Tuning a nanobody against a bacterial nucleotidyltransferase domain

A proline at the start of a short helix is the landmark of this binding site. A loop leads into it, and nearby strands carry phenylalanines and aspartates, so a binder meets both greasy surface and negative charge. The target is a bacterial nucleotidyltransferase domain-containing protein, and the binder is a nanobody (VHH). Every verdict on binding here is a prediction drawn from a modeled structure, and neither is measured.

Target sequence: MTGVVVKSVDEAAVHRAMDAYAARLLAAHPAVEEIVVFGSFAEGNWAPGSDLDVFVVLSHSPKPVRDRIPDLLPGAFPVGVDLFPFTREEVSARIPSPLLDAVARSRWRYSRGSRSDGRRADRPPPSLLR

Starting nanobody: QVQLVESGGGLVQTGDSLRLSCAASGRISSRSILGWFRQAPGKERELVAAIHWSKGWTYYADFAKGRFTISRDNAKNMLYLRMSSLKPEDTAVYYCAADTDYYGPFSEGGYDYWGQGTQVTVSS

Co-folded model of the target and the binder:
Amino acid sequence: MTGVVVKSVDEAAVHRAMDAYAARLLAAHPAVEEIVVFGSFAEGNWAPGSDLDVFVVLSHSPKPVRDRIPDLLPGAFPVGVDLFPFTREEVSARIPSPLLDAVARSRWRYSRGSRSDGRRADRPPPSLLR
Amino acid sequence: QVQLVESGGGLVQTGDSLRLSCAASGRISSRSILGWFRQAPGKERELVAAIHWSKGWTYYADFAKGRFTISRDNAKNMLYLRMSSLKPEDTAVYYCAADTDYYGPFSEGGYDYWGQGTQVTVSS
Repeated sequence: MTGVVVKSVDEAAVHRAMDAYAARLLAAHPAVEEIVVFGSFAEGNWAPGSDLDVFVVLSHSPKPVRDRIPDLLPGAFPVGVDLFPFTREEVSARIPSPLLDAVARSRWRYSRGSRSDGRRADRPPPSLLR
Repeated sequence: QVQLVESGGGLVQTGDSLRLSCAASGRISSRSILGWFRQAPGKERELVAAIHWSKGWTYYADFAKGRFTISRDNAKNMLYLRMSSLKPEDTAVYYCAADTDYYGPFSEGGYDYWGQGTQVTVSS
């Protein structure tokens, strides 16, 4: 299992890759309104093997959620990516959930208009392990 | 197919603590959200707390924050709710529930498996 191999994660590389990925999503997909990185990388408690959790808010989609994923995934990326591509209507679910609560707490966001005043991850440059 | 069985309810006094347990059987996918709901007589069922099965993300209703703790043991397929500083208004039937496909719609909550409930009664 990959979990028995100690791997260095270069957090700066993950941030740079995510910035580029977010830019590509916004450029290529007019329905994308907001992108939120959440979960362990956004909170600073990731472990080796952790995926980057990425929530994408869409204005609309004619597809069920699972069918949206292939078109939105990045190509090469330094870590695994777990993608949550929901429409704004779907996000307005009546019952709160741990997923939406985690998304709401995140400061690591991208939106149209280039500068949303929402903060990207509020992290100092990490101490990288090799 | 998932089956959920609650235990740990009972009669306690104001200020007491109580731990509810929920034994899950069947396959709980890593994408599942498990939660505790409660229903007092004459009231609508309400979410108390929920946890993402693999990620461990939690949610708490306002009345539960600071008093209740949800946790899970993936290896034993157990969900827990530790309740402290109990008040008479916490008196209700408590239900364990599972949402086994969090990619589904957020409307209506999406919880598709429910336990039978366990009664918690908090006397003054």

Numbering runs sequentially along each chain rather than following an antibody scheme. The landmark proline is the target's P98, and the starting nanobody surrounds it with I33 from CDR1 and A50, W57 and Y59 from CDR2. CDR3 spreads aromatic side chains over the neighboring surface. Each mutant is built on the best design so far, which we call the template, and is compared with it.

1. For I33L, predicted binding to the target is lower. The binder's I33, in CDR1, rests against the target's P98, but with leucine there the model cannot settle on a reliable complex. The two side chains are equally large and similarly greasy, differing in where they branch. That suggests the fit against the rigid proline ring depends on shape as well as hydrophobicity. The starting design remains the template.

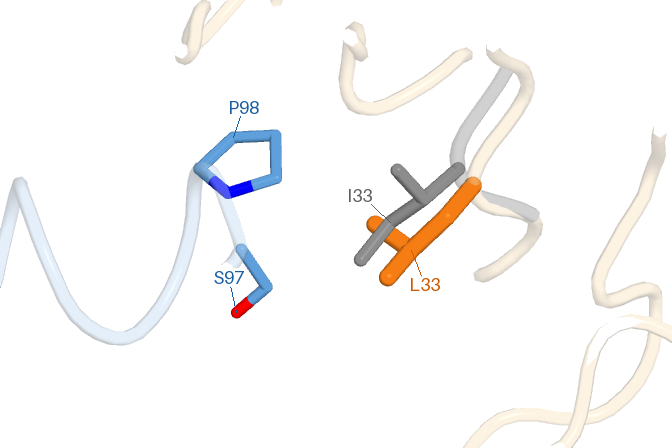
I33L beside the target's S97 and P98, with the old side chain in gray, the new one in orange and target residues in blue. Here and below, any dashes link polar atoms that lie close in one sampled model; the text counts only contacts that most of the models share.

2. The predicted outcome of Y111F for engagement of the target is a large loss. Y111, in the binder's CDR3, lies against the target's I95 in the loop before the proline. Phenylalanine keeps the ring and drops only the hydroxyl, yet the mutant has no dependable docking position. No hydrogen bond from Y111 to the target appears in the template, so the contacts do not explain the size of the loss. The hydroxyl might help to shape the nanobody's own loop. Y111 stays.

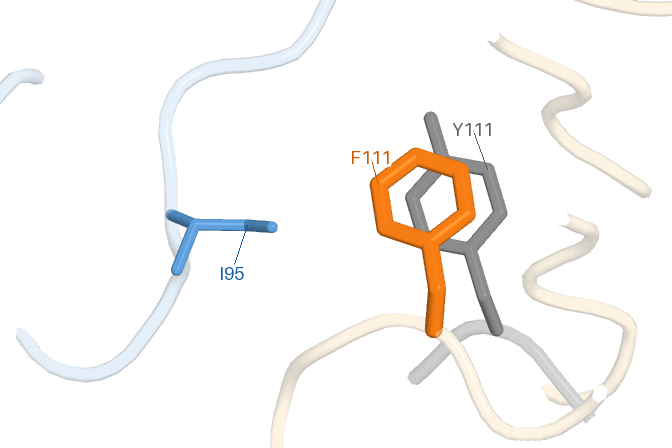
Y111F next to the target's I95.

3. Following Y111E, the target is expected to be bound far worse than by the template. The tyrosine's contact with the target's I95 gives way to a complex whose arrangement is uncertain. Glutamate is flexible and charged, and an isoleucine offers it nothing in exchange for the water it would have to shed. That mismatch may contribute, but the uncharged phenylalanine also fares badly, so losing tyrosine itself is the simpler explanation. The mutation is discarded.

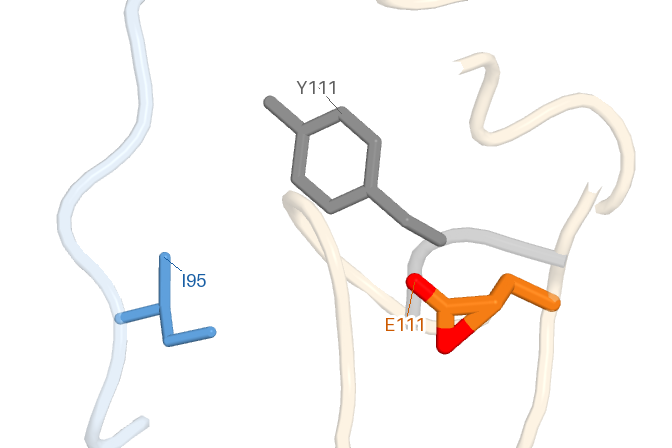
Y111E near the target's I95, with the mutant laid onto the template's pose.

4. The Y111D mutant's predicted affinity for the target decreases sharply. Again, no trustworthy binding mode emerges. Aspartate has the charge of glutamate on a shorter stalk, leaving even less hydrocarbon to cover the target's I95. Both acids are polar, as the tyrosine hydroxyl is, but polarity without the ring does not seem to be enough. The template is unchanged.

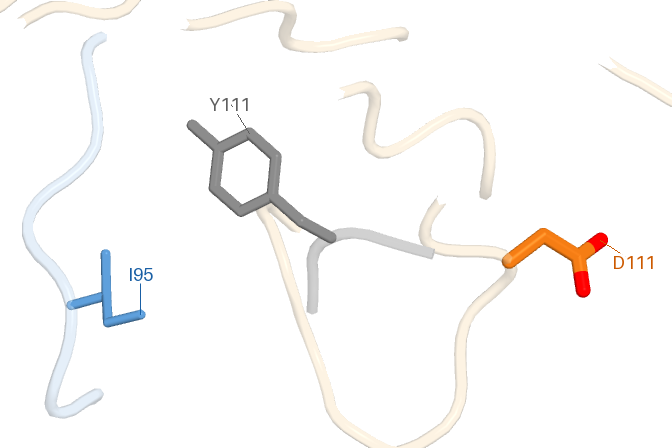
Y111D near the target's I95, with the mutant superimposed on the template's pose.

5. Carrying K55G, the nanobody is predicted to be a much weaker binder than the template. K55 extends from CDR2 to form salt bridges with the target's D53 and D82, both on strands. A lysine suits this spot because its long chain can deliver a positive charge to two neighboring acids. Glycine removes the reach and the charge, and the model no longer places the binder with any certainty. The salt bridges probably act as an anchor, although glycine could also loosen the loop. K55 is retained.

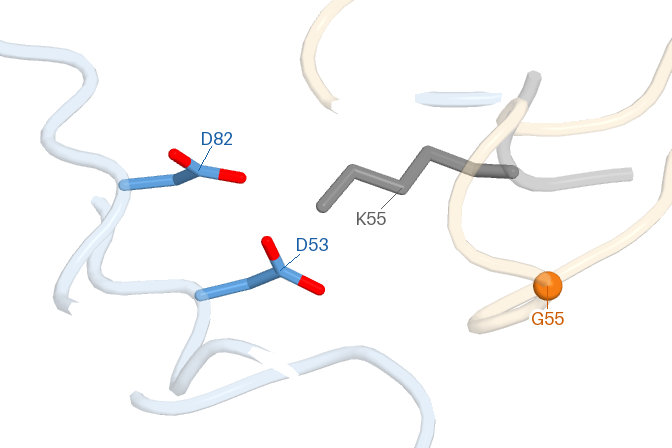
K55G with the target's D53 and D82.

6. For F106S, computed binding to the target is higher. The binder's F106, in CDR3, sits against the target's F86, E90, V91 and L100, whereas serine only grazes R94. Meanwhile the binder's Y102 gains contact with the target's F86 and R94, and its backbone makes a hydrogen bond to R94. A plausible reading is that the bulky phenylalanine keeps CDR3 from a better fit, which the small serine allows. A side chain with many contacts can still cost its neighbors more than it provides. F106S becomes the template.

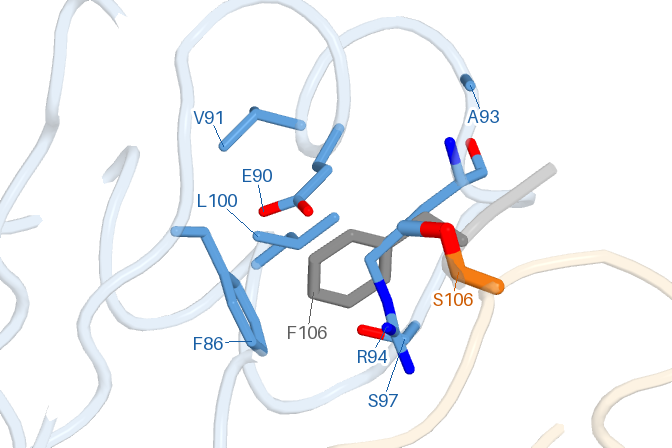
F106S among the target's F86, E90, V91, A93, R94, S97 and L100.

7. The modeled outcome of Y111L for engagement of the target is a heavy loss. Leucine looks like a natural partner for the target's I95, which the binder's tyrosine touches, but the mutant yields no convincing complex. An aromatic ring, two acids and now an aliphatic side chain all fall far short at this position. Tyrosine's combination of ring and hydroxyl appears to matter, for reasons that the I95 contact alone does not reveal. The template keeps Y111 along with F106S.

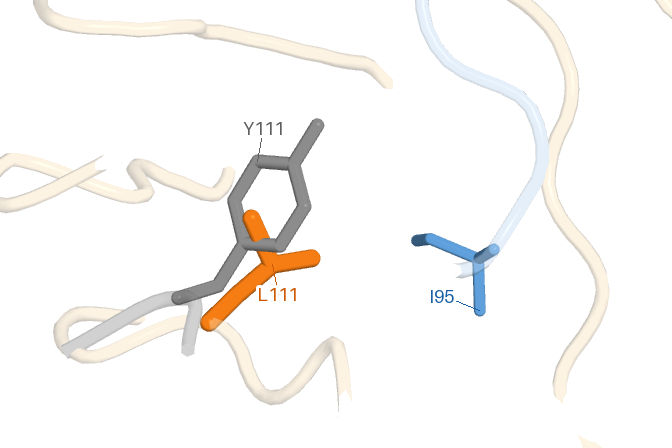
Y111L beside the target's I95.

8. Following S107K, the target is predicted to be bound about as well as by the template. Neither serine nor lysine at this CDR3 position makes a lasting contact with the target. Elsewhere the binder's Y103 loses its contact with the target's R66, with no evident cost overall. Position 107 seems to have room for a long, charged side chain, but a charge with no steady partner adds little. The mutation is not carried forward.

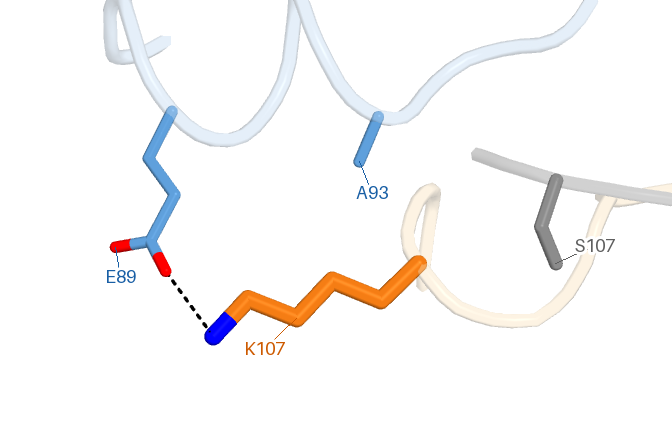
S107K near the target's E89 and A93, with the old binder laid onto the new pose.

9. The Y103I mutant's computed affinity for the target decreases. In the template, Y103 of CDR3 bridges the target's helical V65, R66 and I69 and its strand residues F84 and F86, while hydrogen bonding to the backbone of L83. Isoleucine loses all of this and merely brushes R94, and the binder's Y102 loses its side-on contact with R94 too. This pocket seems to call for a long, flat side chain with a polar tip, and isoleucine offers only a short hydrophobic one. Y103 stays.

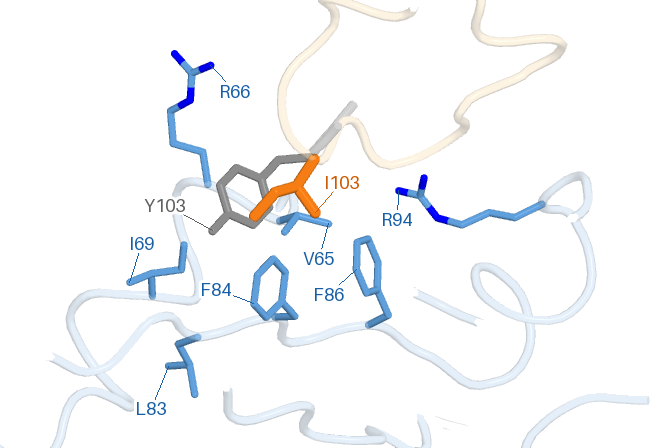
Y103I with the target's V65, R66, I69, L83, F84, F86 and R94.

10. Carrying G104D, the nanobody is expected to be a far weaker binder than the template. G104, in CDR3, makes only glancing contact with the target's R94. An aspartate might be imagined pairing with that arginine, but the model finds no reliable way to dock the mutant. The likely trouble is the added bulk or charge where the loop passes close to the target, though without a clear complex the cause stays open. Glycine is kept.

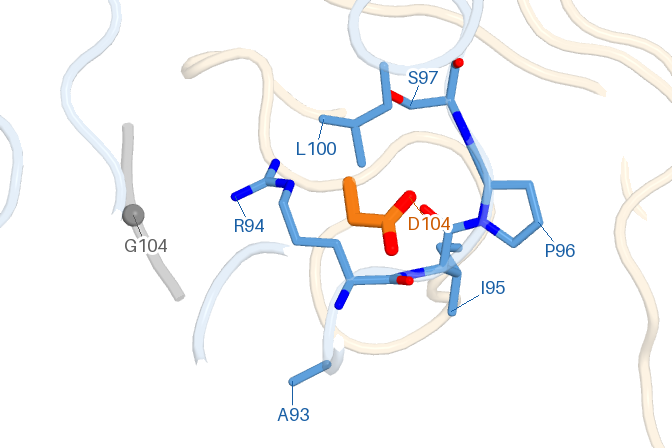
G104D, laid onto the template's pose, with the target's A93, R94, I95, P96, S97 and L100.

11. For H52Y, predicted binding to the target is higher. The binder's H52, in CDR2, scarcely reaches the target's P98, while tyrosine settles against both P98 and L99. Aromatic faces pair well with proline rings, and the larger side chain presumably covers hydrophobic surface at the start of the helix that histidine leaves open. H52Y joins F106S in the template.

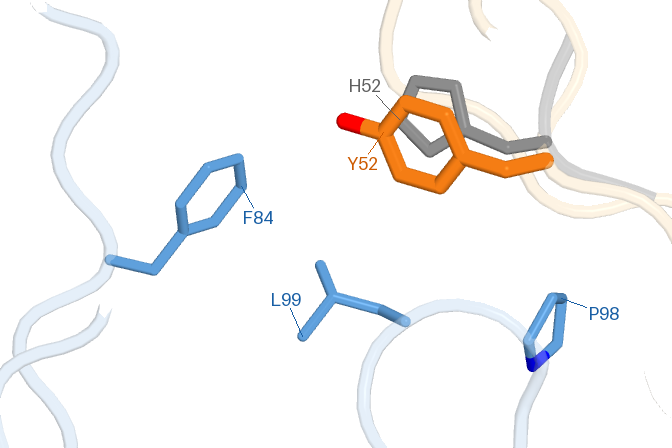
H52Y with the target's F84, P98 and L99.

12. The computed outcome of G109H for engagement of the target is an improvement. Glycine at this CDR3 position lightly touches the target's R94 and I95, and histidine just skims I95, so direct contacts do not account for the gain. The visible addition is elsewhere, where the binder's Y102 now lies against the target's S97. Replacing a flexible glycine may steady the loop in a shape that seats Y102 better. The template now carries F106S + H52Y + G109H.

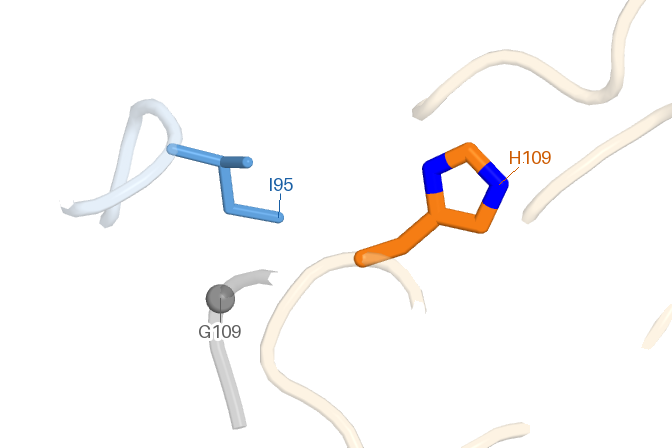
G109H near the target's I95, with the old binder superimposed on the new pose.

13. Following I33G, the target is predicted to be bound much worse than by the template. Glycine removes the CDR1 side chain that meets the target's P98, and the modeled complex becomes unreliable. Together with I33L, this suggests that the position needs both hydrophobic bulk and the right shape. Rearranging the side chain costs something, and deleting it costs a great deal. I33 remains.

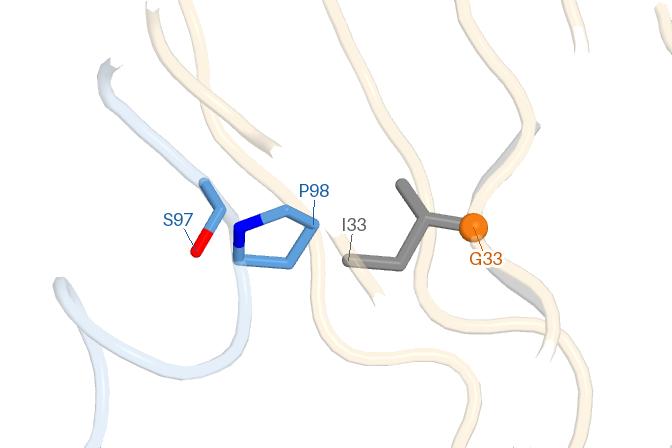
I33G beside the target's S97 and P98, with the mutant placed on the template's pose.

14. The Y102F mutant's modeled affinity for the target decreases. The binder's Y102, in CDR3, contacts the target's F86, R94, S97 and L99, with a backbone hydrogen bond to R94 and a side-chain one to S97. Phenylalanine preserves everything except the contact and bond with S97. The binder's R31 gains a salt bridge to the target's D82, and its S106 closes in on R94, but these do not make up the difference. The hydroxyl's link to S97 therefore looks valuable, and tyrosine is retained.

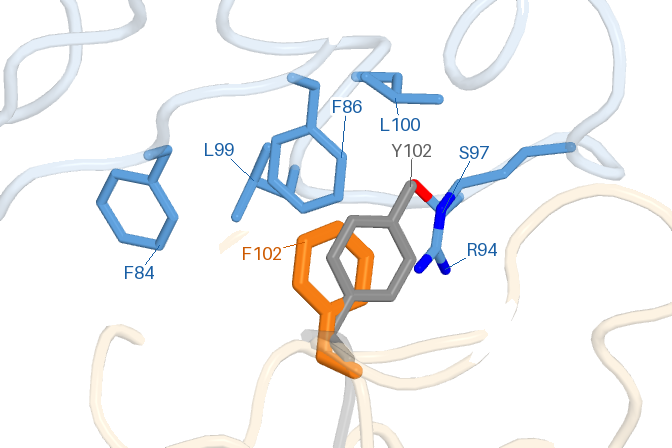
Y102F among the target's F84, F86, R94, S97, L99 and L100.

15. Carrying Y52G, the nanobody is predicted to be a weaker binder than the template. The CDR2 tyrosine covers the target's P98 and L99, while glycine has only a faint contact with P98. The neighbors shift as well: the binder's W57 and Y102 both pick up the target's F84, but W57 leaves G39 and D53, and Y102 leaves F86. Since tyrosine outperforms both histidine and glycine, a large ring seems useful here for covering the helix, and perhaps for bracing nearby side chains. Y52 stays.

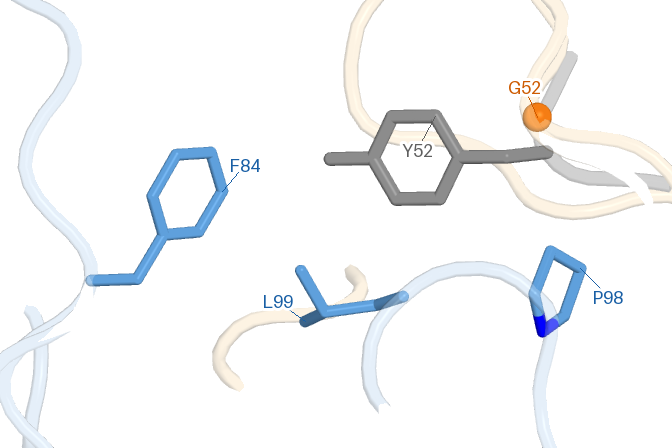
Y52G with the target's F84, P98 and L99.

16. For W57Y, expected binding to the target is lower. W57, in CDR2, stretches from the target's F38, G39 and D53 to its helical P98, L99 and A102. Tyrosine keeps most of these partners but loses A102, and it trades surface contact with D53 for a hydrogen bond. The binder's K55 draws closer to D53, while its Y102 stops lying against the target's S97. The broad double ring of tryptophan apparently fills this space better, and a new hydrogen bond does not compensate. The template keeps W57.

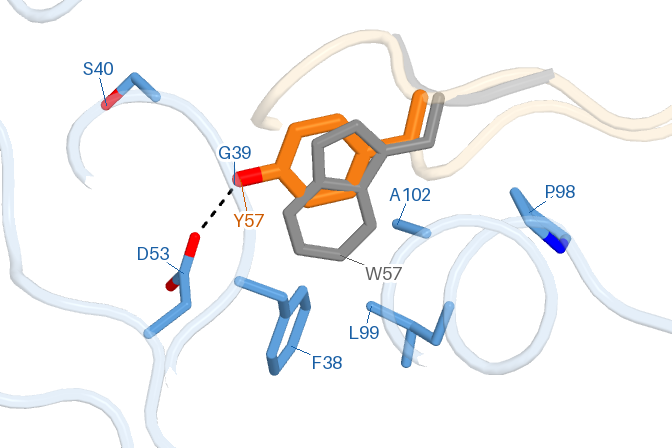
W57Y with the target's F38, G39, S40, D53, P98, L99 and A102.

17. The predicted outcome of G104A for engagement of the target is essentially no change. The CDR3 glycine's slight contact with the target's R94 disappears, and alanine finds no steady partner. Because a methyl group is tolerated, the loop does not seem to require glycine's special backbone freedom. That points to aspartate's size or charge as the problem in G104D. With no gain, G104A is not adopted.

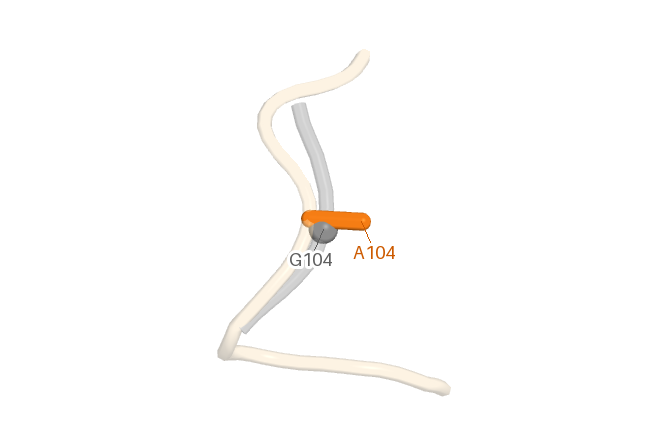
G104A, with no target residue close enough to be drawn.

The best design overall is H52Y + F106S + G109H. It is predicted to bind far better than the starting nanobody, and its interface is modeled with confidence.

Final nanobody: QVQLVESGGGLVQTGDSLRLSCAASGRISSRSILGWFRQAPGKERELVAAIYWSKGWTYYADFAKGRFTISRDNAKNMLYLRMSSLKPEDTAVYYCAADTDYYGPSSEHGYDYWGQGTQVTVSS

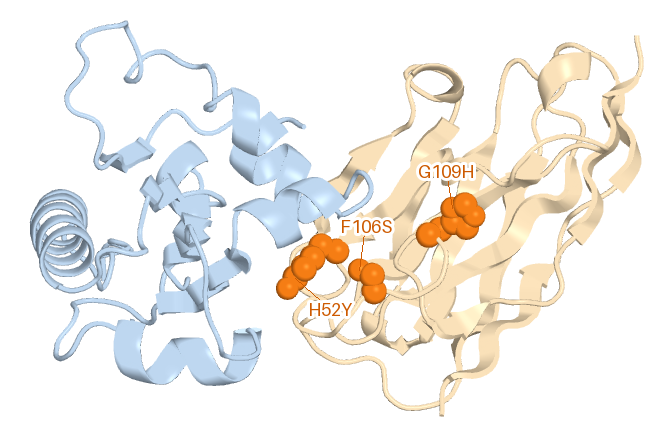
The whole final complex, with the target in pale blue, the binder in pale orange and the side chains that differ from the start as orange spheres.

So what does this target want? The predictions favor a hydrophobic, largely aromatic collar around its P98 and L99, with isoleucine at binder position 33, tyrosine at 52 and tryptophan at 57. Beside that collar, they favor a lysine at 55 to meet the target's D53 and D82. The binder's L47, A50 and Y59 also line the stretch around P96 and P98, and its D101 forms a salt bridge with the target's R66, but none of these is tested by mutation.

In CDR3, the predictions favor tyrosine at three positions. Y102 combines ring contacts with a hydrogen bond to the target's S97, Y103 fills the pocket between helix and strands, and Y111 covers I95 and accepts none of the replacements tried. Serine at 106 and histidine at 109 appear to help indirectly by seating Y102. Position 104 does equally well with glycine or alanine, and 107 with serine or lysine.

The changes to avoid, on these predictions, are an acid at 104 or 111, the bulky phenylalanine at 106, and glycine at 33, 52 or 55. Even swaps that look conservative, such as leucine for I33, tyrosine for W57, or phenylalanine for Y102 or Y111, are computed to weaken binding.